# Reshaping a nanobody against a halobacterial PAS domain

The starting design is a 123-residue nanobody directed at a PAS domain S-box sequence from Halobacteria.

Target: MEMGDFSSVLLEHAREKLVVVDAAGTYVYVNEASTEIVGYEPSQLVGERAIEYVHPDDRTTVLEQFEAVIEATGSSATVRYRHAAADGGWVWLESRFTNPRTTRSRAVS

Starting nanobody: QVQLVESGGGLVQAGGSLRLSCAASESTISSYYMGWFRQAPGPEREFVATIDPDGSSTYYRNSVKGRFTISRDNAKNTVYLQMNNMKPEDTAVYYCAAKSRSGPNYEESYDYWGQGTQVTVSS

This is the structural model for those sequences.
Amino acid sequence: MEMGDFSSVLLEHAREKLVVVDAAGTYVYVNEASTEIVGYEPSQLVGERAIEYVHPDDRTTVLEQFEAVIEATGSSATVRYRHAAADGGWVWLESRFTNPRTTRSRAVS
Amino acid sequence: QVQLVESGGGLVQAGGSLRLSCAASESTISSYYMGWFRQAPGPEREFVATIDPDGSSTYYRNSVKGRFTISRDNAKNTVYLQMNNMKPEDTAVYYCAAKSRSGPNYEESYDYWGQGTQVTVSS
């Protein structure tokens, strides 16, 4: 069955949003669950700078973790922060930042 | 630089309707993201609604969804907020706001602001 890696079993571990950002921190992919979680359609977020959607008080922590992950291929970090919601409020997220390595990972890792 | 002037505020009974207008000058708003915010006595300004430059995308505060509608008429350089089924908690000063680029729906992302128009909903 699958095994596409853990990439497609998103799931339902609560309120997880799946995104890909480039090295400059720009959203390049946002999954469909984002509308249920933060209210923005993926098309609104793709092309946006992710840090602008992070609560100002959380930005330093998020940037530090992002920089650490981007410098080490294959690394990841779990970060809690507040994301702007489309209704004007904030939603707490727990996100796993991952710097994927080569194309095909093994299902066992 | 864009200047914004709201109008249409006033007193309305609960369950009633009111339409706000925001007329812009000094610049056309056709390239601007427009929004409405409100401030009740004491609290900060809160987001109400936003609309993209061409009107293709709108977002609303959850407590007003289904009751309020934001719209724009770029030829008249005007943005509207149609407020139906109004409730006492909608009582506030309503502000029109504009920003020139896409971004989140919170107050800090907006660059230009009107002076506000008072809306009072009696029970």
């Amino acid at each position: 069955m699958e095994m596409g890696d853990f990439s497609s079993v998103l799931l339902e571990h609560a309120r997880e949003k799946l995104v890909v950002v480039d090295a400059a921190g720009t959203y390049v992919y946002v999954n469909e669950a984002s509308t249920e979680i933060v209210g923005y359609e993926p098309s609104q977020l793709v092309g946006e700078r992710a840090i602008e959607y992070v609560h100002p008080d959380d930005r330093t922590t998020v940037l530090e973790q992002f920089e650490a992950v981007i410098e080490a291929t294959g690394s990841s970090a779990t970060v809690r922060y507040r994301h702007a919601a489309a209704d004007g409020g904030w939603v707490w997220l727990e996100s796993r930042f991952t710097n994927p390595r080569t194309t095909r990972s093994r299902a066992v890792s | 630089q864009v200047q914004l002037v709201e109008s249409g505020g006033g007193l309305v009974q609960a369950g009633g309707s009111l339409r706000l207008s925001c007329a812009a000058s000094e610049s056309t708003i056709s390239s601007y993201y427009m929004g409405w915010f409100r401030q009740a006595p004491g609290p900060e300004r809160e987001f109400v609604a936003t609309i993209d430059p061409d009107g293709s995308s709108t977002y609303y505060r959850n407590s007003v969804k289904g009751r309020f509608t934001i719209s724009r008429d770029n030829a008249k350089n005007t943005v509207y907020l149609q407020m139906n089924n109004m409730k006492p908690e909608d009582t506030a000063v309503y502000y029109c706001a504009a920003k020139s680029r896409s971004g989140p729906n919170y107050e800090e992302s907006y660059d230009y602001w009107g002076q506000g128009t008072q809306v009072t909903v009696s029970s």

Residues are numbered sequentially along each chain, with no antibody numbering scheme. All structures and outcomes here, including every statement about binding, are computed rather than measured.

The nanobody makes most of its contacts through CDR3. Its R101 forms a salt bridge with target E52, S102 and P104 meet target Q44, E48 and Y53, and N105 and Y106 reach target Y40, R59, A86 and W90. Y59 of CDR2 lies against target Y40 and A86, while framework F47 and N62 meet the target loop around D87.

Each variant is built on and compared with the best design so far, called the template. Changes always refer to nanobody residues.

## 1. G103L/P104G

In CDR3, G103 only grazes target Q44, E48 and Y53, and P104 rests against Y53. What happens with leucine at the first position and glycine at the second?

Result: The pair is predicted to be severely damaging, and no reliable complex emerges. Added bulk or lost proline rigidity could each disturb the loop.

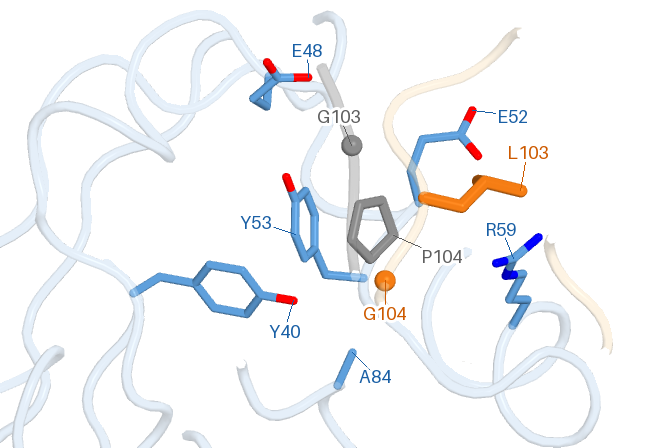
G103L/P104G near target E48, E52 and Y53, with old side chains gray, new ones orange and target residues blue. Only one of the repeated predictions is pictured each time, with dashes for its possible hydrogen bonds; the text counts only contacts that most of the models share.

## 2. Y106E

Y106 in CDR3 hydrogen-bonds to target R59 and the E52 backbone, and leans on A84 and W90. How does glutamate compare?

Result: The change is predicted to be harmless but no gain, so the template stays. E106 keeps only the W90 contact, suggesting that tyrosine's hydrogen bonds add little net benefit.

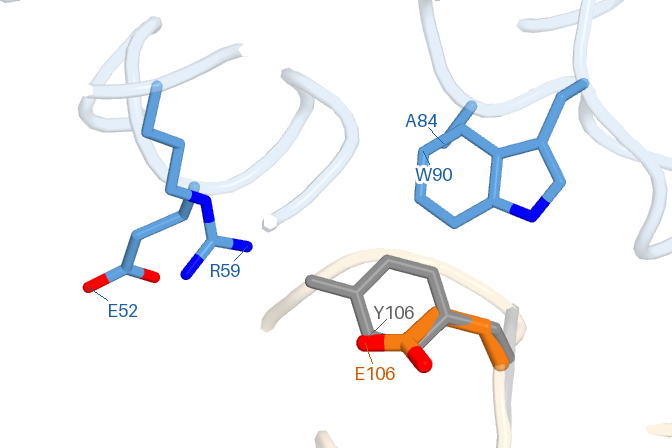
Y106E with target E52, R59, A84 and W90.

## 3. Y59T/G103R

Nanobody Y59 lies against target Y40 and A86, while G103 skims Q44, E48 and Y53. What follows from shortening the first and enlarging the second?

Result: The modelled interface deteriorates sharply, with no dependable placement of the nanobody. Losing the ring or crowding CDR3 could be responsible.

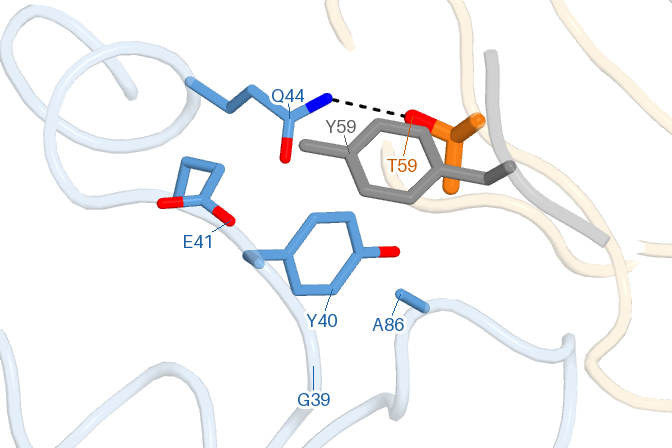
Y59T with target Y40, E41, Q44 and A86.

## 4. P104S/N105H

P104 touches target Y53. N105 nestles against Y40 and A86, hydrogen-bonding to Y40 through its own backbone and also to the backbone of A86. How do serine and histidine fare here?

Result: This variant is expected to be a much weaker binder, and its position on the target is uncertain. Serine may loosen the loop, but this pair alone cannot assign the cause.

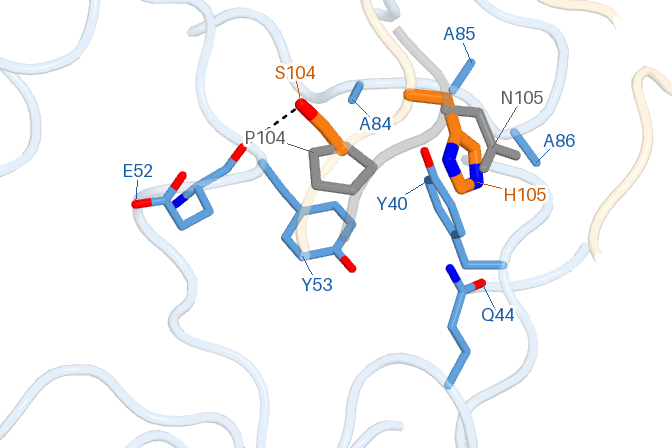
P104S/N105H with target Y40, Y53 and A86.

## 5. Y59L/Y106D

One nanobody tyrosine, Y59, meets target Y40 and A86; the other, Y106, spans E52, R59, A84 and W90. What if they become leucine and aspartate?

Result: The combination is computed to be highly unfavorable and yields no trustworthy pose. Since position 106 accepts glutamate, suspicion leans toward Y59L, though the shorter aspartate may behave differently.

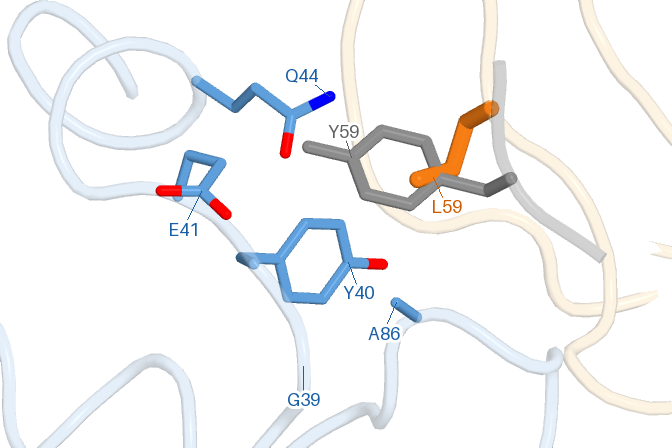
Y59L with target Y40, E41, Q44 and A86.

## 6. S102M

S102 in CDR3 hydrogen-bonds to target Q44 and E48. What does nonpolar methionine do in its place?

Result: It is predicted to be tolerated, with no real difference, and is not kept. M102 settles against target Y40 and Q44, while nanobody Y59 trades its Y40 contact for a hydrogen bond to Q44. Gains and losses appear to cancel.

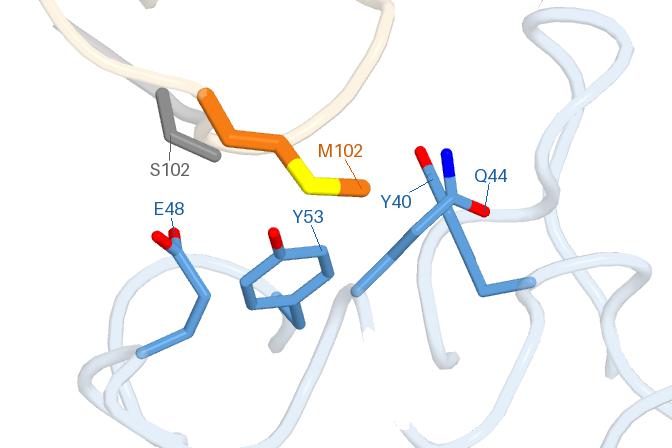
S102M with target Y40, Q44 and E48.

## 7. N105H

N105 both touches and hydrogen-bonds to target Y40 and A86. What does histidine do there when P104 is left in place?

Result: The modelled interface improves, and this variant becomes the template. H105 makes the same contacts, so they do not explain the gain; its ring may fill the space better while still donating a hydrogen bond. This also points to P104S as the problem in variant 4.

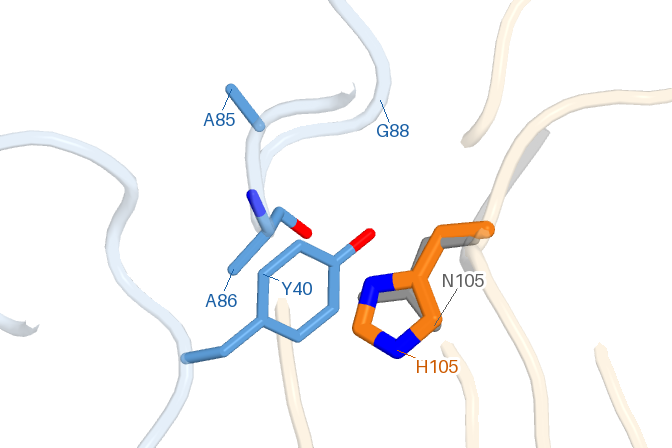
N105H with target Y40, A86 and G88.

## 8. H105F/Y106F

H105 hydrogen-bonds to the backbone of target A86, and Y106 to R59 and the E52 backbone. What happens when both rings become phenylalanine?

Result: The pair is predicted to be very harmful. The rings still touch the target, and F105 also reaches Q44, but those hydrogen bonds vanish. Nanobody Y59 also loses a bond that it makes in the template to the target E41 backbone. Nonpolar contact alone seems insufficient for this pair.

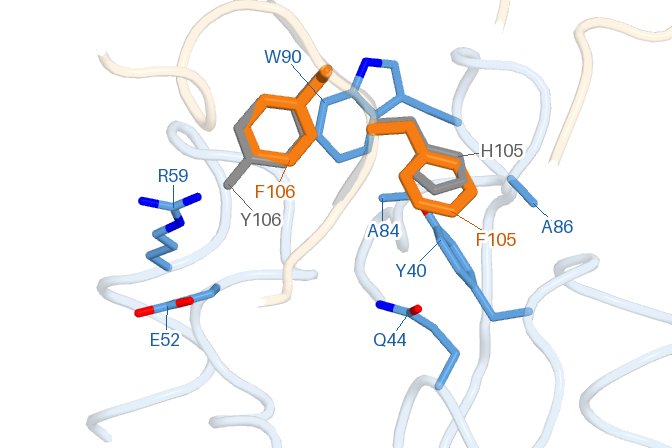
H105F/Y106F with target Y40, R59, A86 and W90.

## 9. H105L

H105 offers target Y40 and A86 a polar ring. How does leucine, of similar size, compare?

Result: The change is computed to be strongly unfavorable. L105 still touches both residues and keeps its backbone bond to Y40, but the bond to A86 goes, as do nanobody links from Y59 to E41 and N62 to D87. A side-chain hydrogen-bond donor probably matters here.

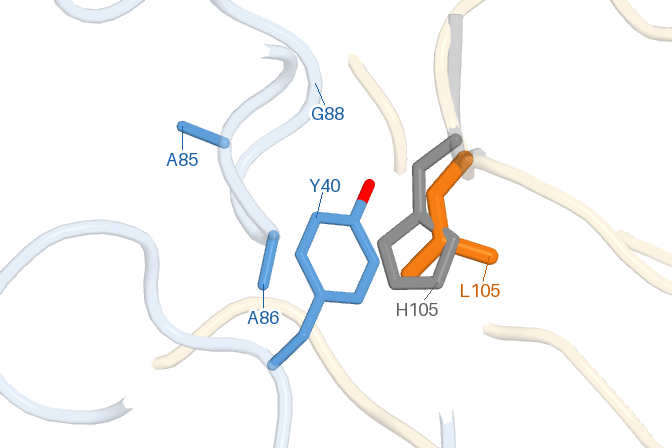
H105L with target Y40, A86 and G88.

## 10. Y59K

Nanobody Y59 rests on target Y40 and A86 and bonds to the E41 backbone. What does a positive lysine bring to this acidic target?

Result: A far weaker binder is expected. K59 merely brushes A86, suggesting that a flexible, charged chain cannot replace the ring's broad surface.

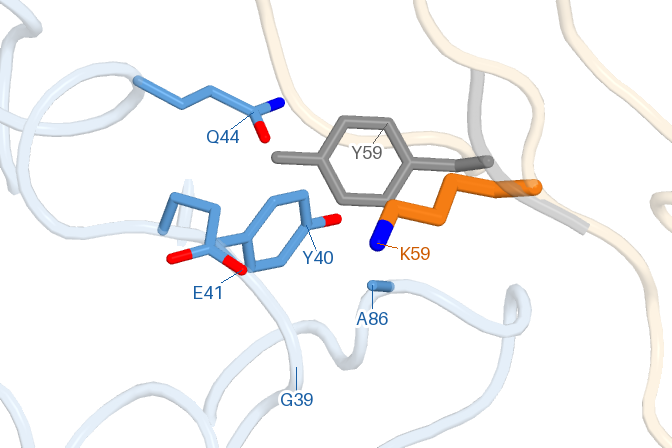
Y59K with target Y40, E41 and A86.

## 11. S102R/E108D

In CDR3, S102 bonds to target Q44 and E48, while E108 has no lasting target contact. What comes of arginine and aspartate?

Result: The pair is predicted to be advantageous, and both changes enter the template. R102 forms a salt bridge with target E48 and bonds to the Q44 backbone, and nanobody G103 gains a backbone bond to E48. D108 makes no stable contact. Charge pairing is a plausible reason, but neither change is tested alone.

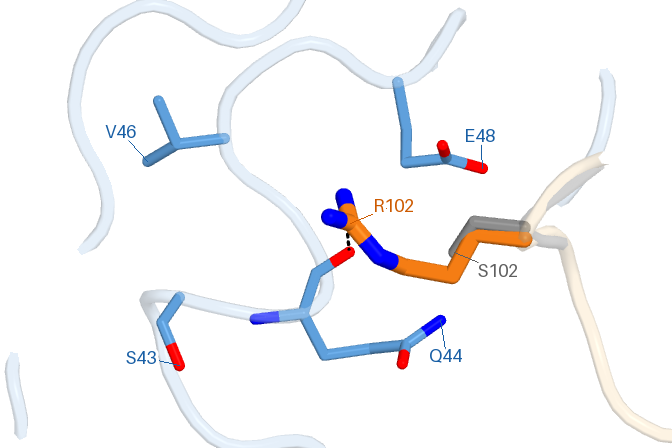
S102R with target Q44, V46 and E48.

## 12. Y59R/H105D

Nanobody Y59 and H105 both lie against target Y40 and A86. What if they carry opposite charges, as arginine and aspartate?

Result: The modelled interface deteriorates badly. Nanobody R59 retains only A86, and D105 hardly reaches Y40 and G88, losing histidine's hydrogen bonds. Aspartate normally cannot donate to a backbone carbonyl, though either change may contribute.

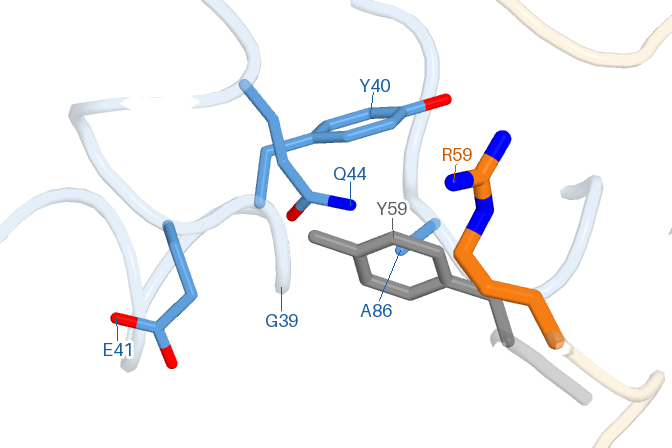
Y59R with target Y40, E41 and A86.

## 13. Y106T

Y106 still stretches across target E52, R59, A84 and W90. How does the much smaller threonine do?

Result: This variant is expected to be a stronger binder and becomes the template. T106 touches only W90, but nanobody D108 now meets target P56 and forms a salt bridge with R59. Removing the ring may give D108 access, apparently outweighing lost links from Y59 to target Y40 and E41 and from N62 to D87.

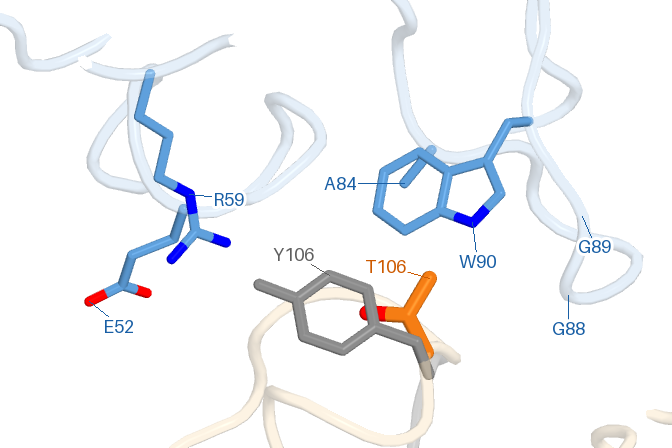
Y106T with target E52, R59, A84 and W90.

## 14. T106R

T106 sits against target W90. What does a long, positive arginine do here?

Result: The change is predicted to be harmless, with no clear advantage, so threonine stays. R106 keeps W90 and bonds to the target G88 backbone, and nanobody Y59, N62 and R102 gain hydrogen bonds. D108, however, loses P56 and R59, which probably offsets these gains.

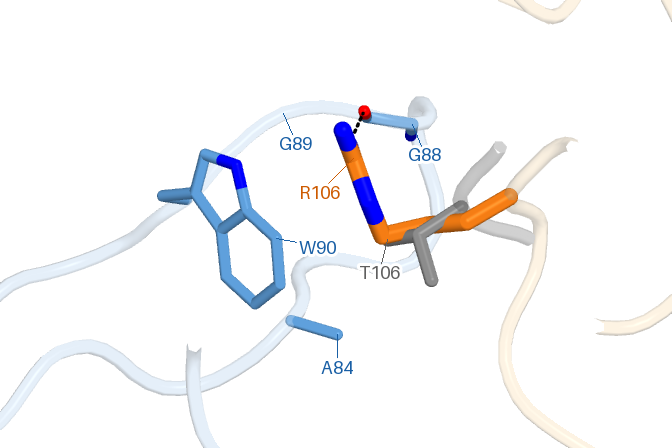
T106R with target G88 and W90.

## 15. P104L

P104 now lies against both target E52 and Y53. How does leucine, also nonpolar, compare?

Result: It is predicted to be highly damaging. L104 keeps Y53, but nanobody R101 loses its salt bridge and G103 its backbone bonds to target E48 and Y53, despite new contacts at Y59. Proline likely holds the loop in the shape its neighbors need.

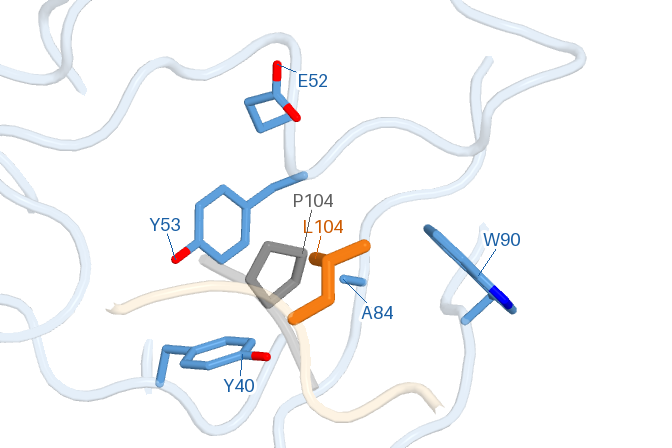
P104L with target E52 and Y53.

## 16. R101Q

R101 in CDR3 pairs with target E52. What happens with uncharged glutamine?

Result: The change is computed to be unfavorable and is dropped. Q101 finds no lasting partner, although nanobody N62 regains a bond to target D87. Reaching E52 appears to take arginine's charge, length or both.

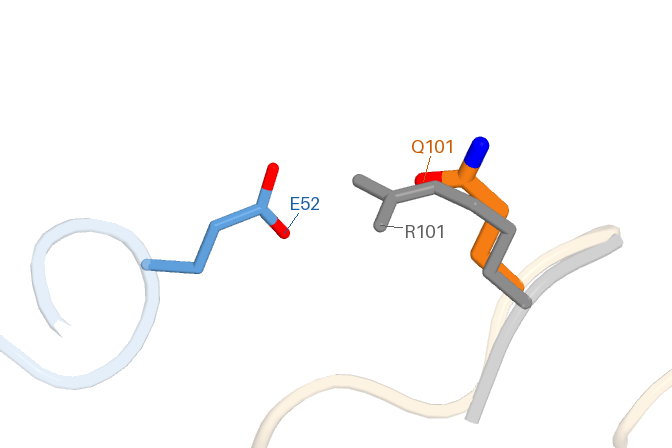
R101Q with target E52.

## 17. G103R

G103 now bonds through its backbone to target E48 and Y53. What does arginine, on its own, do beside this acidic patch?

Result: The modelled interface deteriorates greatly. R103 loses those bonds and only skims Q44, E48 and Y53. Glycine probably permits a close approach or a backbone turn that larger residues hinder, consistent with variants 1 and 3.

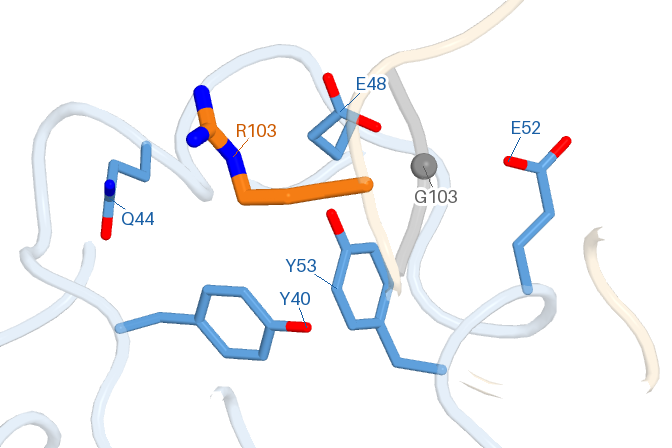
G103R with target Q44, E48 and Y53.

## 18. Y59L/P104F

Nanobody Y59 now touches just target A86, and P104 meets E52 and Y53. What follows from leucine at 59 and phenylalanine at 104?

Result: The pair is predicted to be severely harmful, leaving no credible bound arrangement. The effects cannot be separated, though both positions have already proved sensitive to single changes.

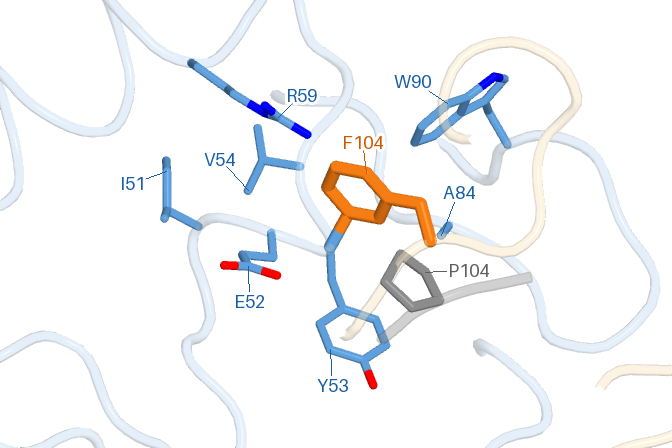
P104F with target E52, Y53 and W90.

## 19. D108W

D108 touches target P56 and pairs with R59. How does a large aromatic tryptophan compare?

Result: A weaker binder is expected, and aspartate stays. W108 lies against target P56 and W90 but gives up the salt bridge, which the added surface apparently does not repay.

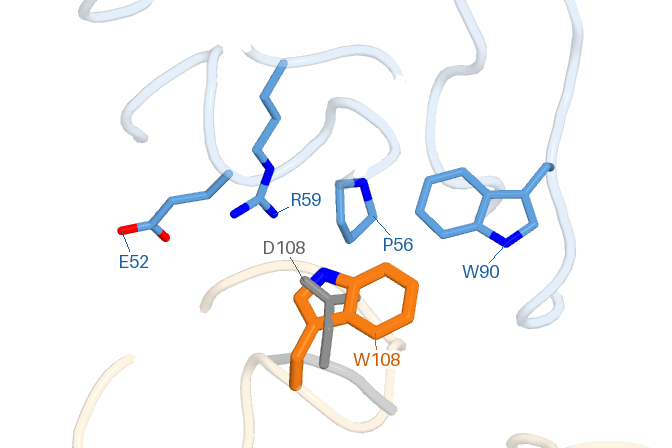
D108W with target P56, R59 and W90.

## What this target wants from a binder

The best design is variant 13, carrying S102R/N105H/Y106T/E108D. It is predicted to bind far better than the start, with a confidently modelled interface.

Final nanobody: QVQLVESGGGLVQAGGSLRLSCAASESTISSYYMGWFRQAPGPEREFVATIDPDGSSTYYRNSVKGRFTISRDNAKNTVYLQMNNMKPEDTAVYYCAAKSRRGPHTEDSYDYWGQGTQVTVSS

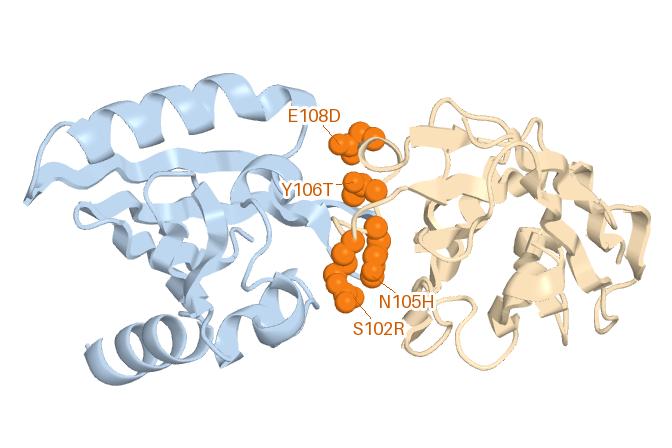
The final complex, with the target pale blue, the nanobody pale orange and side chains that differ from the start as orange spheres.

The predictions favor a CDR3 that keeps G103 and P104, bringing its backbone close to target E48 and Y53. At 105 they favor histidine, which lies against target Y40 and A86 and hydrogen-bonds to the A86 backbone. Nonpolar or acidic replacements there fare poorly in every variant tried.

Complementary charges flank this core: nanobody R101 pairs with target E52, and D108 with target R59. Position 106, beside target W90, is more permissive, with threonine a favored choice that seems to leave room for D108. Position 102 also accepts varied side chains; arginine is carried forward, although its E48 salt bridge is not a steady feature of the final model.

Outside CDR3, the predictions favor keeping tyrosine at 59, next to target A86. Framework F47 and N62 meet target D87 but are never varied. The changes to avoid are those that replace G103, P104 or Y59, remove the donor at 105, or neutralize 101 or 108.